Side-chain substitutions in a minibinder against bacterial TsaE

The target was the bacterial tRNA threonylcarbamoyladenosine biosynthesis protein TsaE: MPSESFTTNAPAETQAFGRRLAALLRPGAVVGLIGQLGSGKTCLVQSVCEAVGVTEHVTSPTFILINEYNGIGAGGRSLPVYHFDLYRLMGEEELLDLGCEDYFYGQGVCLVEWADMAGDLLPEDHTSIQIEHAGENVRHFNVRWGRLAADV

The starting design was a helical minibinder of 64 residues: SKEEKRKELIKEYKEILRAYADMKNFFNELLEEYNSKEIKEAKKETSKIFKKEIAEAKKAIKAV

Predicted starting complex, target first:
């Protein structure tokens, strides 16, 4: 699968990537975010949500697993945004019980923090973004685009 | 092993889910071009079959 690596040297550059990512998202896209606490996963989610017109205050749903927002996609059509935080996930069974198939194989966009906690349940063709600390304002990104690669 | 069996069941589950998503897209495209009662009913009946298969696949995964 096509991949991309780059470095951001300020929060504004991470936000710019968020806007670029948002422009590529289509109904059914699933984006997994992997990185340690404070690496910028939530910042990236906030930037994507802003770019697709979410007006709510975006915070990680660590206790409830998922927040749902309404965004606007290409052509002005409604684009549901499903923000997951799997930090507290006890196991794959909890995702099955939540009905994860309705989100991961649905018509909205899934932004999944701590995506490695989902085990084998993420779609084979999901986008995977790994974010690593490299300094106070420096982050290394490793992106595997998956199905979105056709649009990059 | 139990872990290998569970992984195979999850793979089958995801294959069913992909097929269901593709089916929904197919019918939606058809309805956009040709909005008919017969196509709506076919989509409804096909969805019912997929939902049953998905429920059985989830049950199988949990049983391991």

The binder's two helices lay against a largely acidic site. Helical target residues Glu92, Glu93, Asp97 and Glu101 and loop residues Asp120, Glu124 and Asp125 supplied the charge, while Leu96, Tyr105 and Leu121 offered nonpolar surface. Throughout, residues numbered above 64 are the target's and the rest are the binder's.

All structures and effects on binding were a prediction model's presumably reasonable guesses, and none was measured. Each trial made one substitution in the incumbent, the best design so far, and was judged against it.

Trial 1. Ile10Leu altered a first-helix residue that packed against Asp120. Predicted affinity decreased. Leucine only grazed Glu92, Asp120 and Leu121, and Lys14 lost its packing on Leu121. Isoleucine's shape probably fitted this spot better.

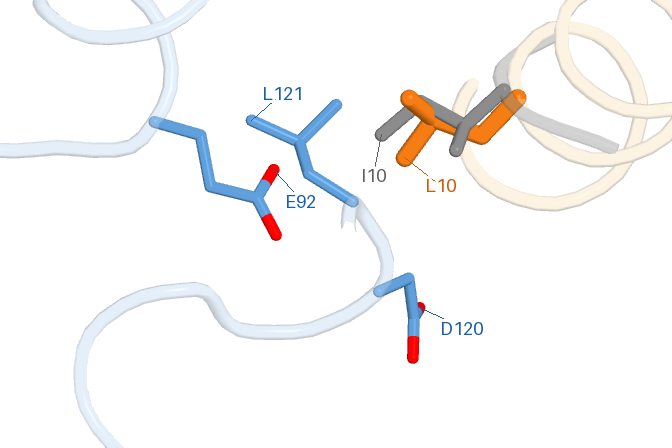
Ile10Leu beside Glu92, Asp120 and Leu121, with the old side chain gray, the new one orange and target residues blue. Throughout, dashed lines are the polar contacts of just the one model drawn; some don't hold up in repeat predictions, and the text doesn't count them.

Trial 2. Lys58, on the second helix, packed against Leu96 and Glu101, hydrogen-bonded to the Leu96 backbone and formed a salt bridge with Glu101. With Lys58His, predicted binding was much weaker. Histidine scarcely reached Leu96, and Tyr13, Ile54 and Ile61 each lost a packing contact, although Asp22 gained a salt bridge with Arg147. A short, mostly neutral ring presumably could not replace the long, charged lysine.

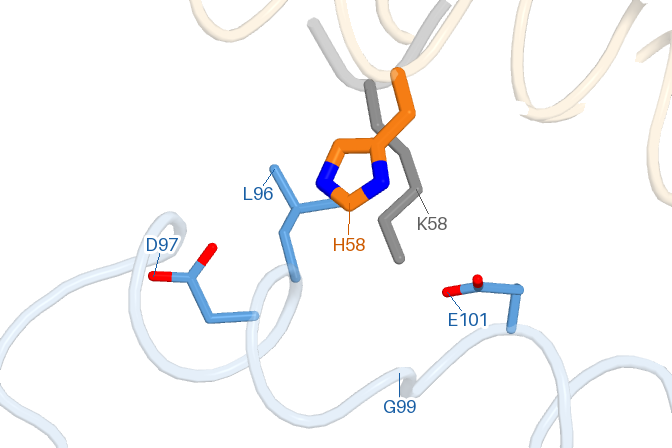
Lys58His near Leu96, Asp97, Gly99 and Glu101.

Trial 3. Lys14Met replaced a first-helix lysine that hydrogen-bonded to the backbone of Asp120 and Leu122, packed on Leu121 and Glu124, and paired with Glu124's charge. Computed binding went down sharply. Methionine packed on Tyr105 and Leu121 but made no polar contacts. Asn25 gained packing on Asp151, while Arg18 lost it on Tyr105. The loop seemed to need lysine's amino group.

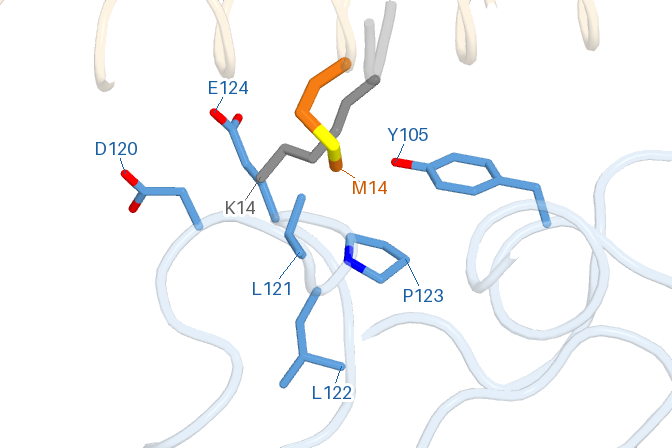
Lys14Met beside Tyr105 and the loop from Asp120 to Glu124.

Trial 4. Arg6, early in the first helix, formed a salt bridge with Glu92. Arg6Asn was predicted to be severely damaging. The model could not place the binder with confidence, perhaps because asparagine lacked the reach and charge to hold Glu92.

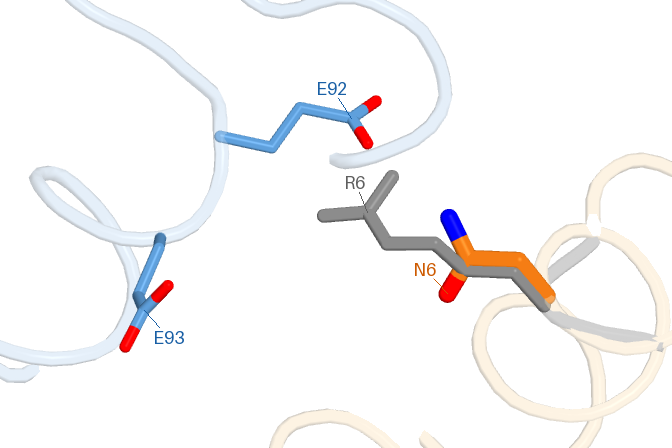
Arg6Asn laid onto the earlier design's pose, near Glu92 and Glu93.

Trial 5. Glu32Arg reversed the charge of a first-helix residue with no consistent target contact. It was predicted to be tolerated, leaving the incumbent in place. Arginine found no steady partner either, which probably explained the indifference.

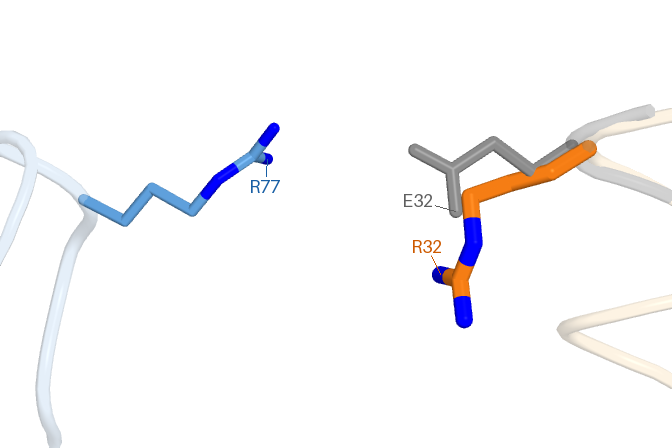
Glu32Arg shown with Arg77.

Trial 6. Lys14Tyr put an aromatic ring in place of the lysine that bound the loop backbone and Glu124. Predicted affinity decreased greatly, and no reliable pose emerged. Like methionine, tyrosine lacked the positive tip that apparently anchored this loop.

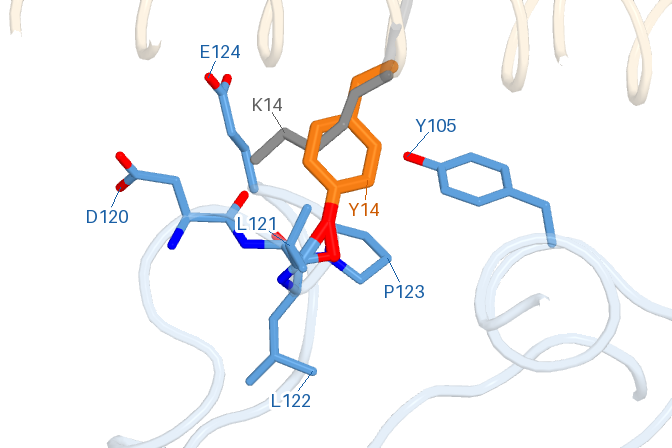
Lys14Tyr beside Tyr105 and the loop from Asp120 to Glu124.

Trial 7. Lys58Leu exchanged the lysine spanning Leu96 and Glu101 for a branched hydrocarbon. The modelled interaction got much weaker, and the binder's placement became uncertain. Leucine could supply neither the hydrogen bond nor the salt bridge, so nonpolar character alone seemed insufficient.

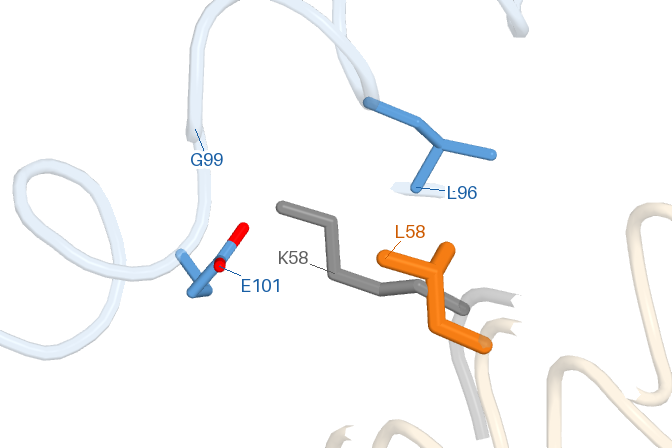
Lys58Leu near Leu96, Gly99 and Glu101.

Trial 8. Lys58Pro replaced the same partner of Leu96 and Glu101 with proline. Computed binding fell steeply, without a dependable pose. Besides removing the charge, proline may have distorted the second helix.

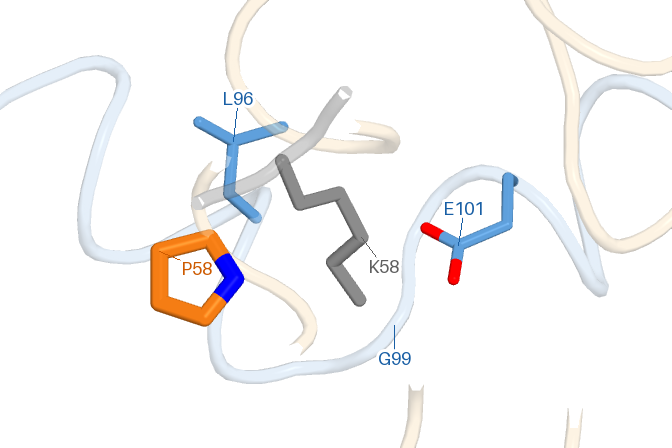
Lys58Pro laid onto the earlier design's pose, near Leu96, Gly99 and Glu101.

Trial 9. Lys58Tyr offered Leu96 and Glu101 a ring and a hydroxyl in place of lysine's chain and amine. Predicted binding was far weaker, and the model settled on no convincing arrangement. Every replacement here had given up a flexible, positively charged side chain, the likely common cause.

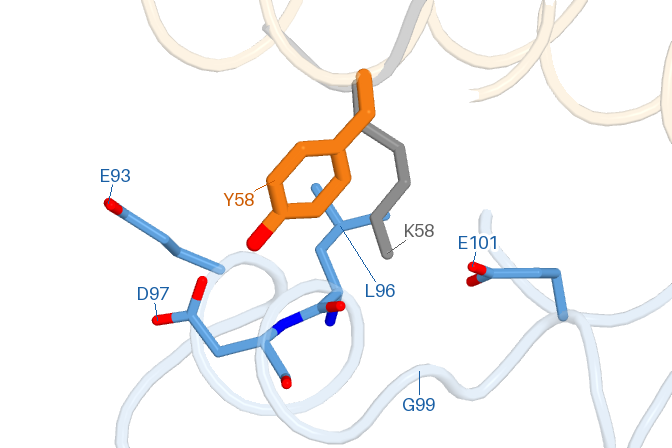
Lys58Tyr among Glu93, Leu96, Asp97, Gly99 and Glu101.

Trial 10. Asn25Gln lengthened a first-helix amide that just brushed Gln107. Predicted affinity was essentially unchanged, and the incumbent stayed. Glutamine made no lasting contact, suggesting that this position contributed little.

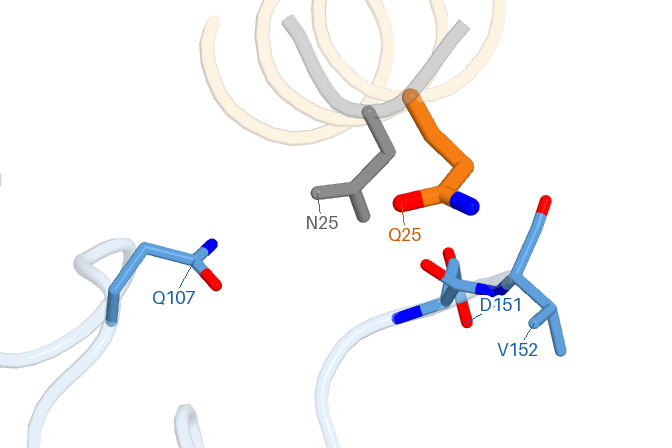
Asn25Gln shown with Gln107, Asp151 and Val152.

Trial 11. Ile10Lys introduced a charge where isoleucine packed against Asp120. The modelled interaction got weaker. Lysine nevertheless formed salt bridges with Glu92 and Asp120 and packed on both and on Leu121. As with leucine, Lys14 lost its packing on Leu121. That disturbance, or the cost of stripping water from the charges, may have outweighed the gains.

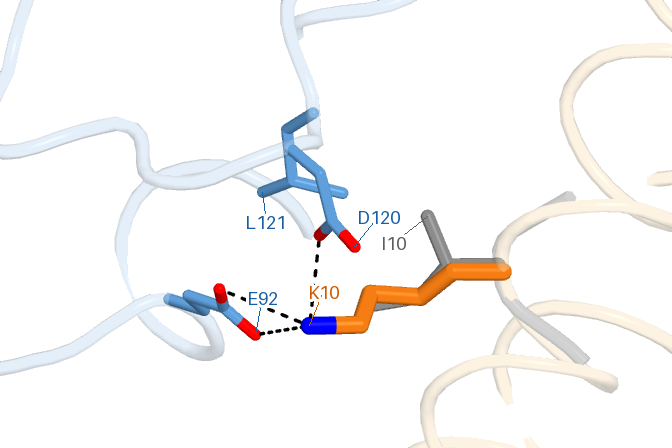
Ile10Lys beside Glu92, Asp120 and Leu121.

Trial 12. Arg18, in the first helix, packed on Tyr105 and formed a salt bridge with Asp125, but lay near the like-charged Arg147. Arg18Met left computed binding about level and was not adopted. Methionine kept only the Tyr105 packing. Losing an attraction and a repulsion together may have cancelled out.

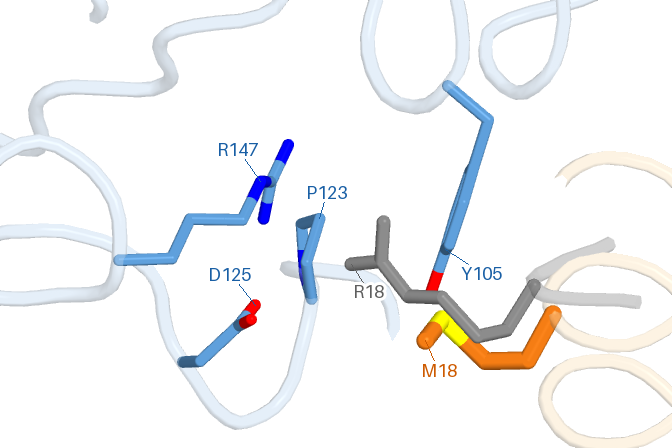
Arg18Met among Tyr105, Pro123, Asp125 and Arg147.

Trial 13. Lys24Arg changed a first-helix residue that made glancing contact with Tyr105. Predicted affinity increased, and this design became the incumbent. Arginine hydrogen-bonded to the Tyr105 backbone and packed on Gly106 and Gln107, while Asn28 gained a hydrogen bond to Gln107. The longer side chain and its broad guanidinium group probably engaged a loop that lysine had hardly reached.

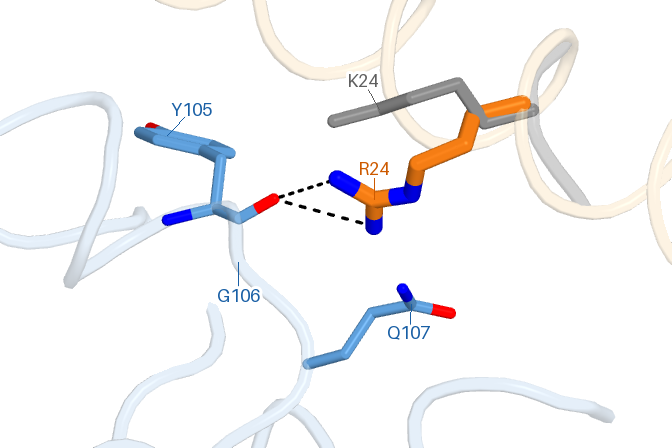
Lys24Arg beside Tyr105, Gly106 and Gln107.

Trial 14. Arg24His replaced the new arginine lying against Tyr105, Gly106 and Gln107. Computed binding went down. Histidine merely skimmed Gln107, and the Asn28 hydrogen bond disappeared, supporting the inference that reach mattered here.

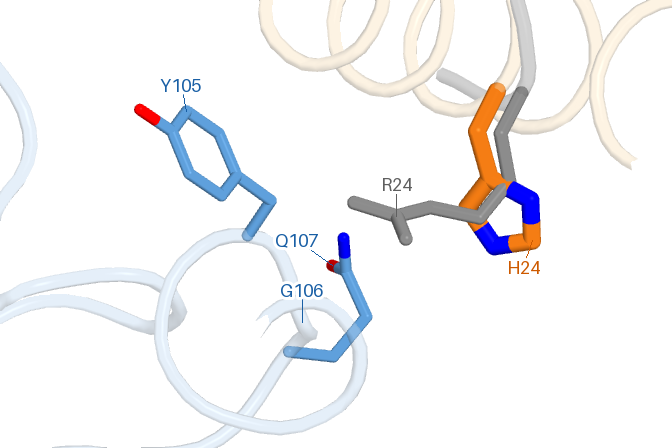
Arg24His beside Tyr105, Gly106 and Gln107.

Trial 15. Arg6Ala trimmed Glu92's salt-bridge partner to a methyl group in the design carrying Arg24. This was predicted to be highly damaging. Alanine made no steady contact, Tyr13 stopped packing on Glu101, and distant Asn28 lost its bond to Gln107. Together with the asparagine result, this suggested that Arg6 helped position the whole helix.

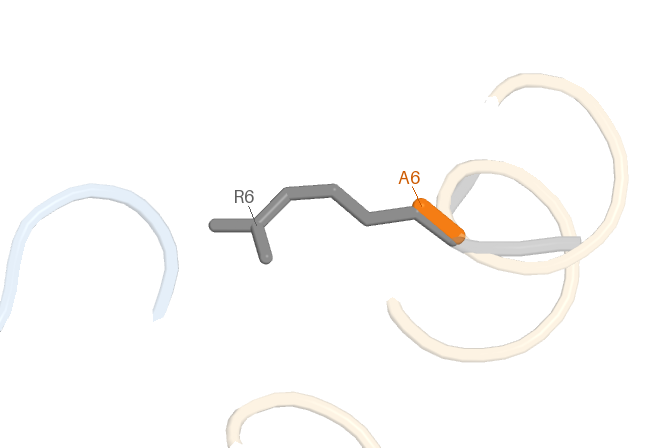
Arg6Ala with the old binder laid onto the new pose and no target residue close enough to draw.

Trial 16. Tyr13, in the first helix, packed on Leu96, Glu101 and Leu121 and hydrogen-bonded to Glu101. Tyr13Trp was predicted to be advantageous and joined Arg24 in the incumbent. Tryptophan kept the packing but not the hydrogen bond. Lys7 gained packing on Asp120 and Ile10 on Leu121, while Ile61 lost touch with Leu96. The larger ring probably covered the target's leucines better, making the hydrogen bond dispensable.

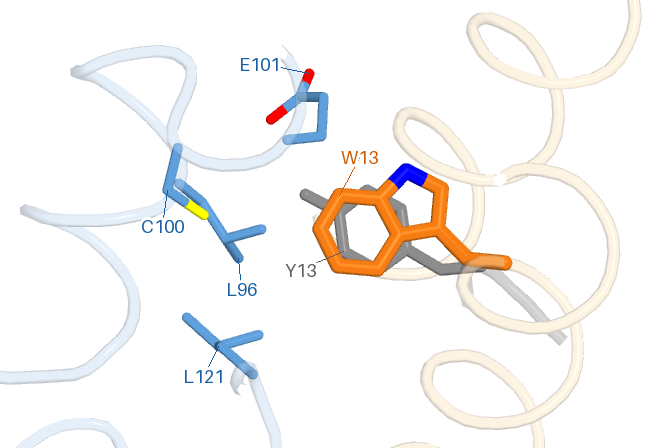
Tyr13Trp among Leu96, Cys100, Glu101 and Leu121.

Trial 17. Leu17Pro replaced a mid-helix leucine that packed on Glu101 and Tyr105. Predicted binding was much weaker, and no trustworthy pose was found. Proline probably disrupted the first helix as well as removing that packing, and the trial could not separate the two effects.

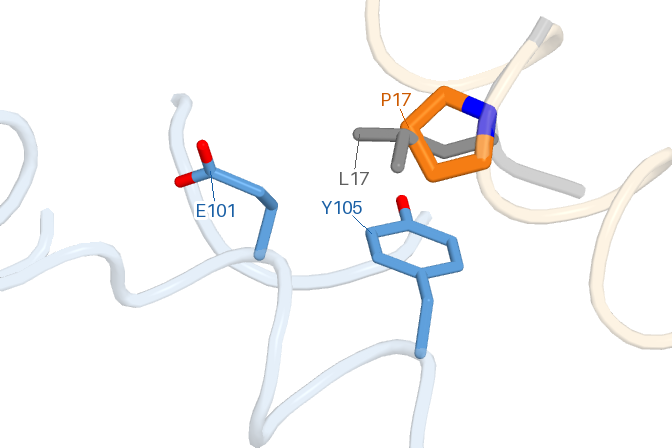
Leu17Pro laid onto the earlier design's pose, near Glu101 and Tyr105.

The best design carried Lys24Arg and Tyr13Trp: SKEEKRKELIKEWKEILRAYADMRNFFNELLEEYNSKEIKEAKKETSKIFKKEIAEAKKAIKAV

Its predicted binding was far stronger than the starting design's, and its interface was modelled with confidence. That interface also included salt bridges from Arg6 to Glu93, Asp22 to Arg147 and Glu32 to Arg77, though no trial established their worth in this design.

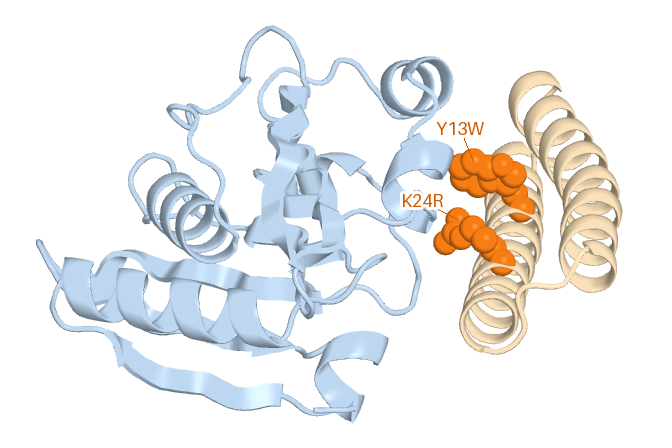
The final complex, with the target pale blue, the binder pale orange and the side chains that differ from the start as orange spheres.

The predictions favored long, positively charged side chains at three binder positions: Arg6 facing Glu92, Lys14 facing Glu124 and the neighboring loop backbone, and Lys58 facing Glu101 and the Leu96 backbone. Between these anchors they favored close packing, with tryptophan at 13 over Leu96 and Leu121, isoleucine at 10 against Asp120, and leucine at 17, compared only with proline, against Tyr105. Arginine at 24 extended the interface to the Tyr105–Gln107 stretch, while positions 18, 25 and 32 each tolerated the one change tried. The predictions argued against uncharged replacements for the anchors, proline within the helices, a shorter side chain at 24, and leucine or lysine at 10, even though lysine added salt bridges on this acidic surface.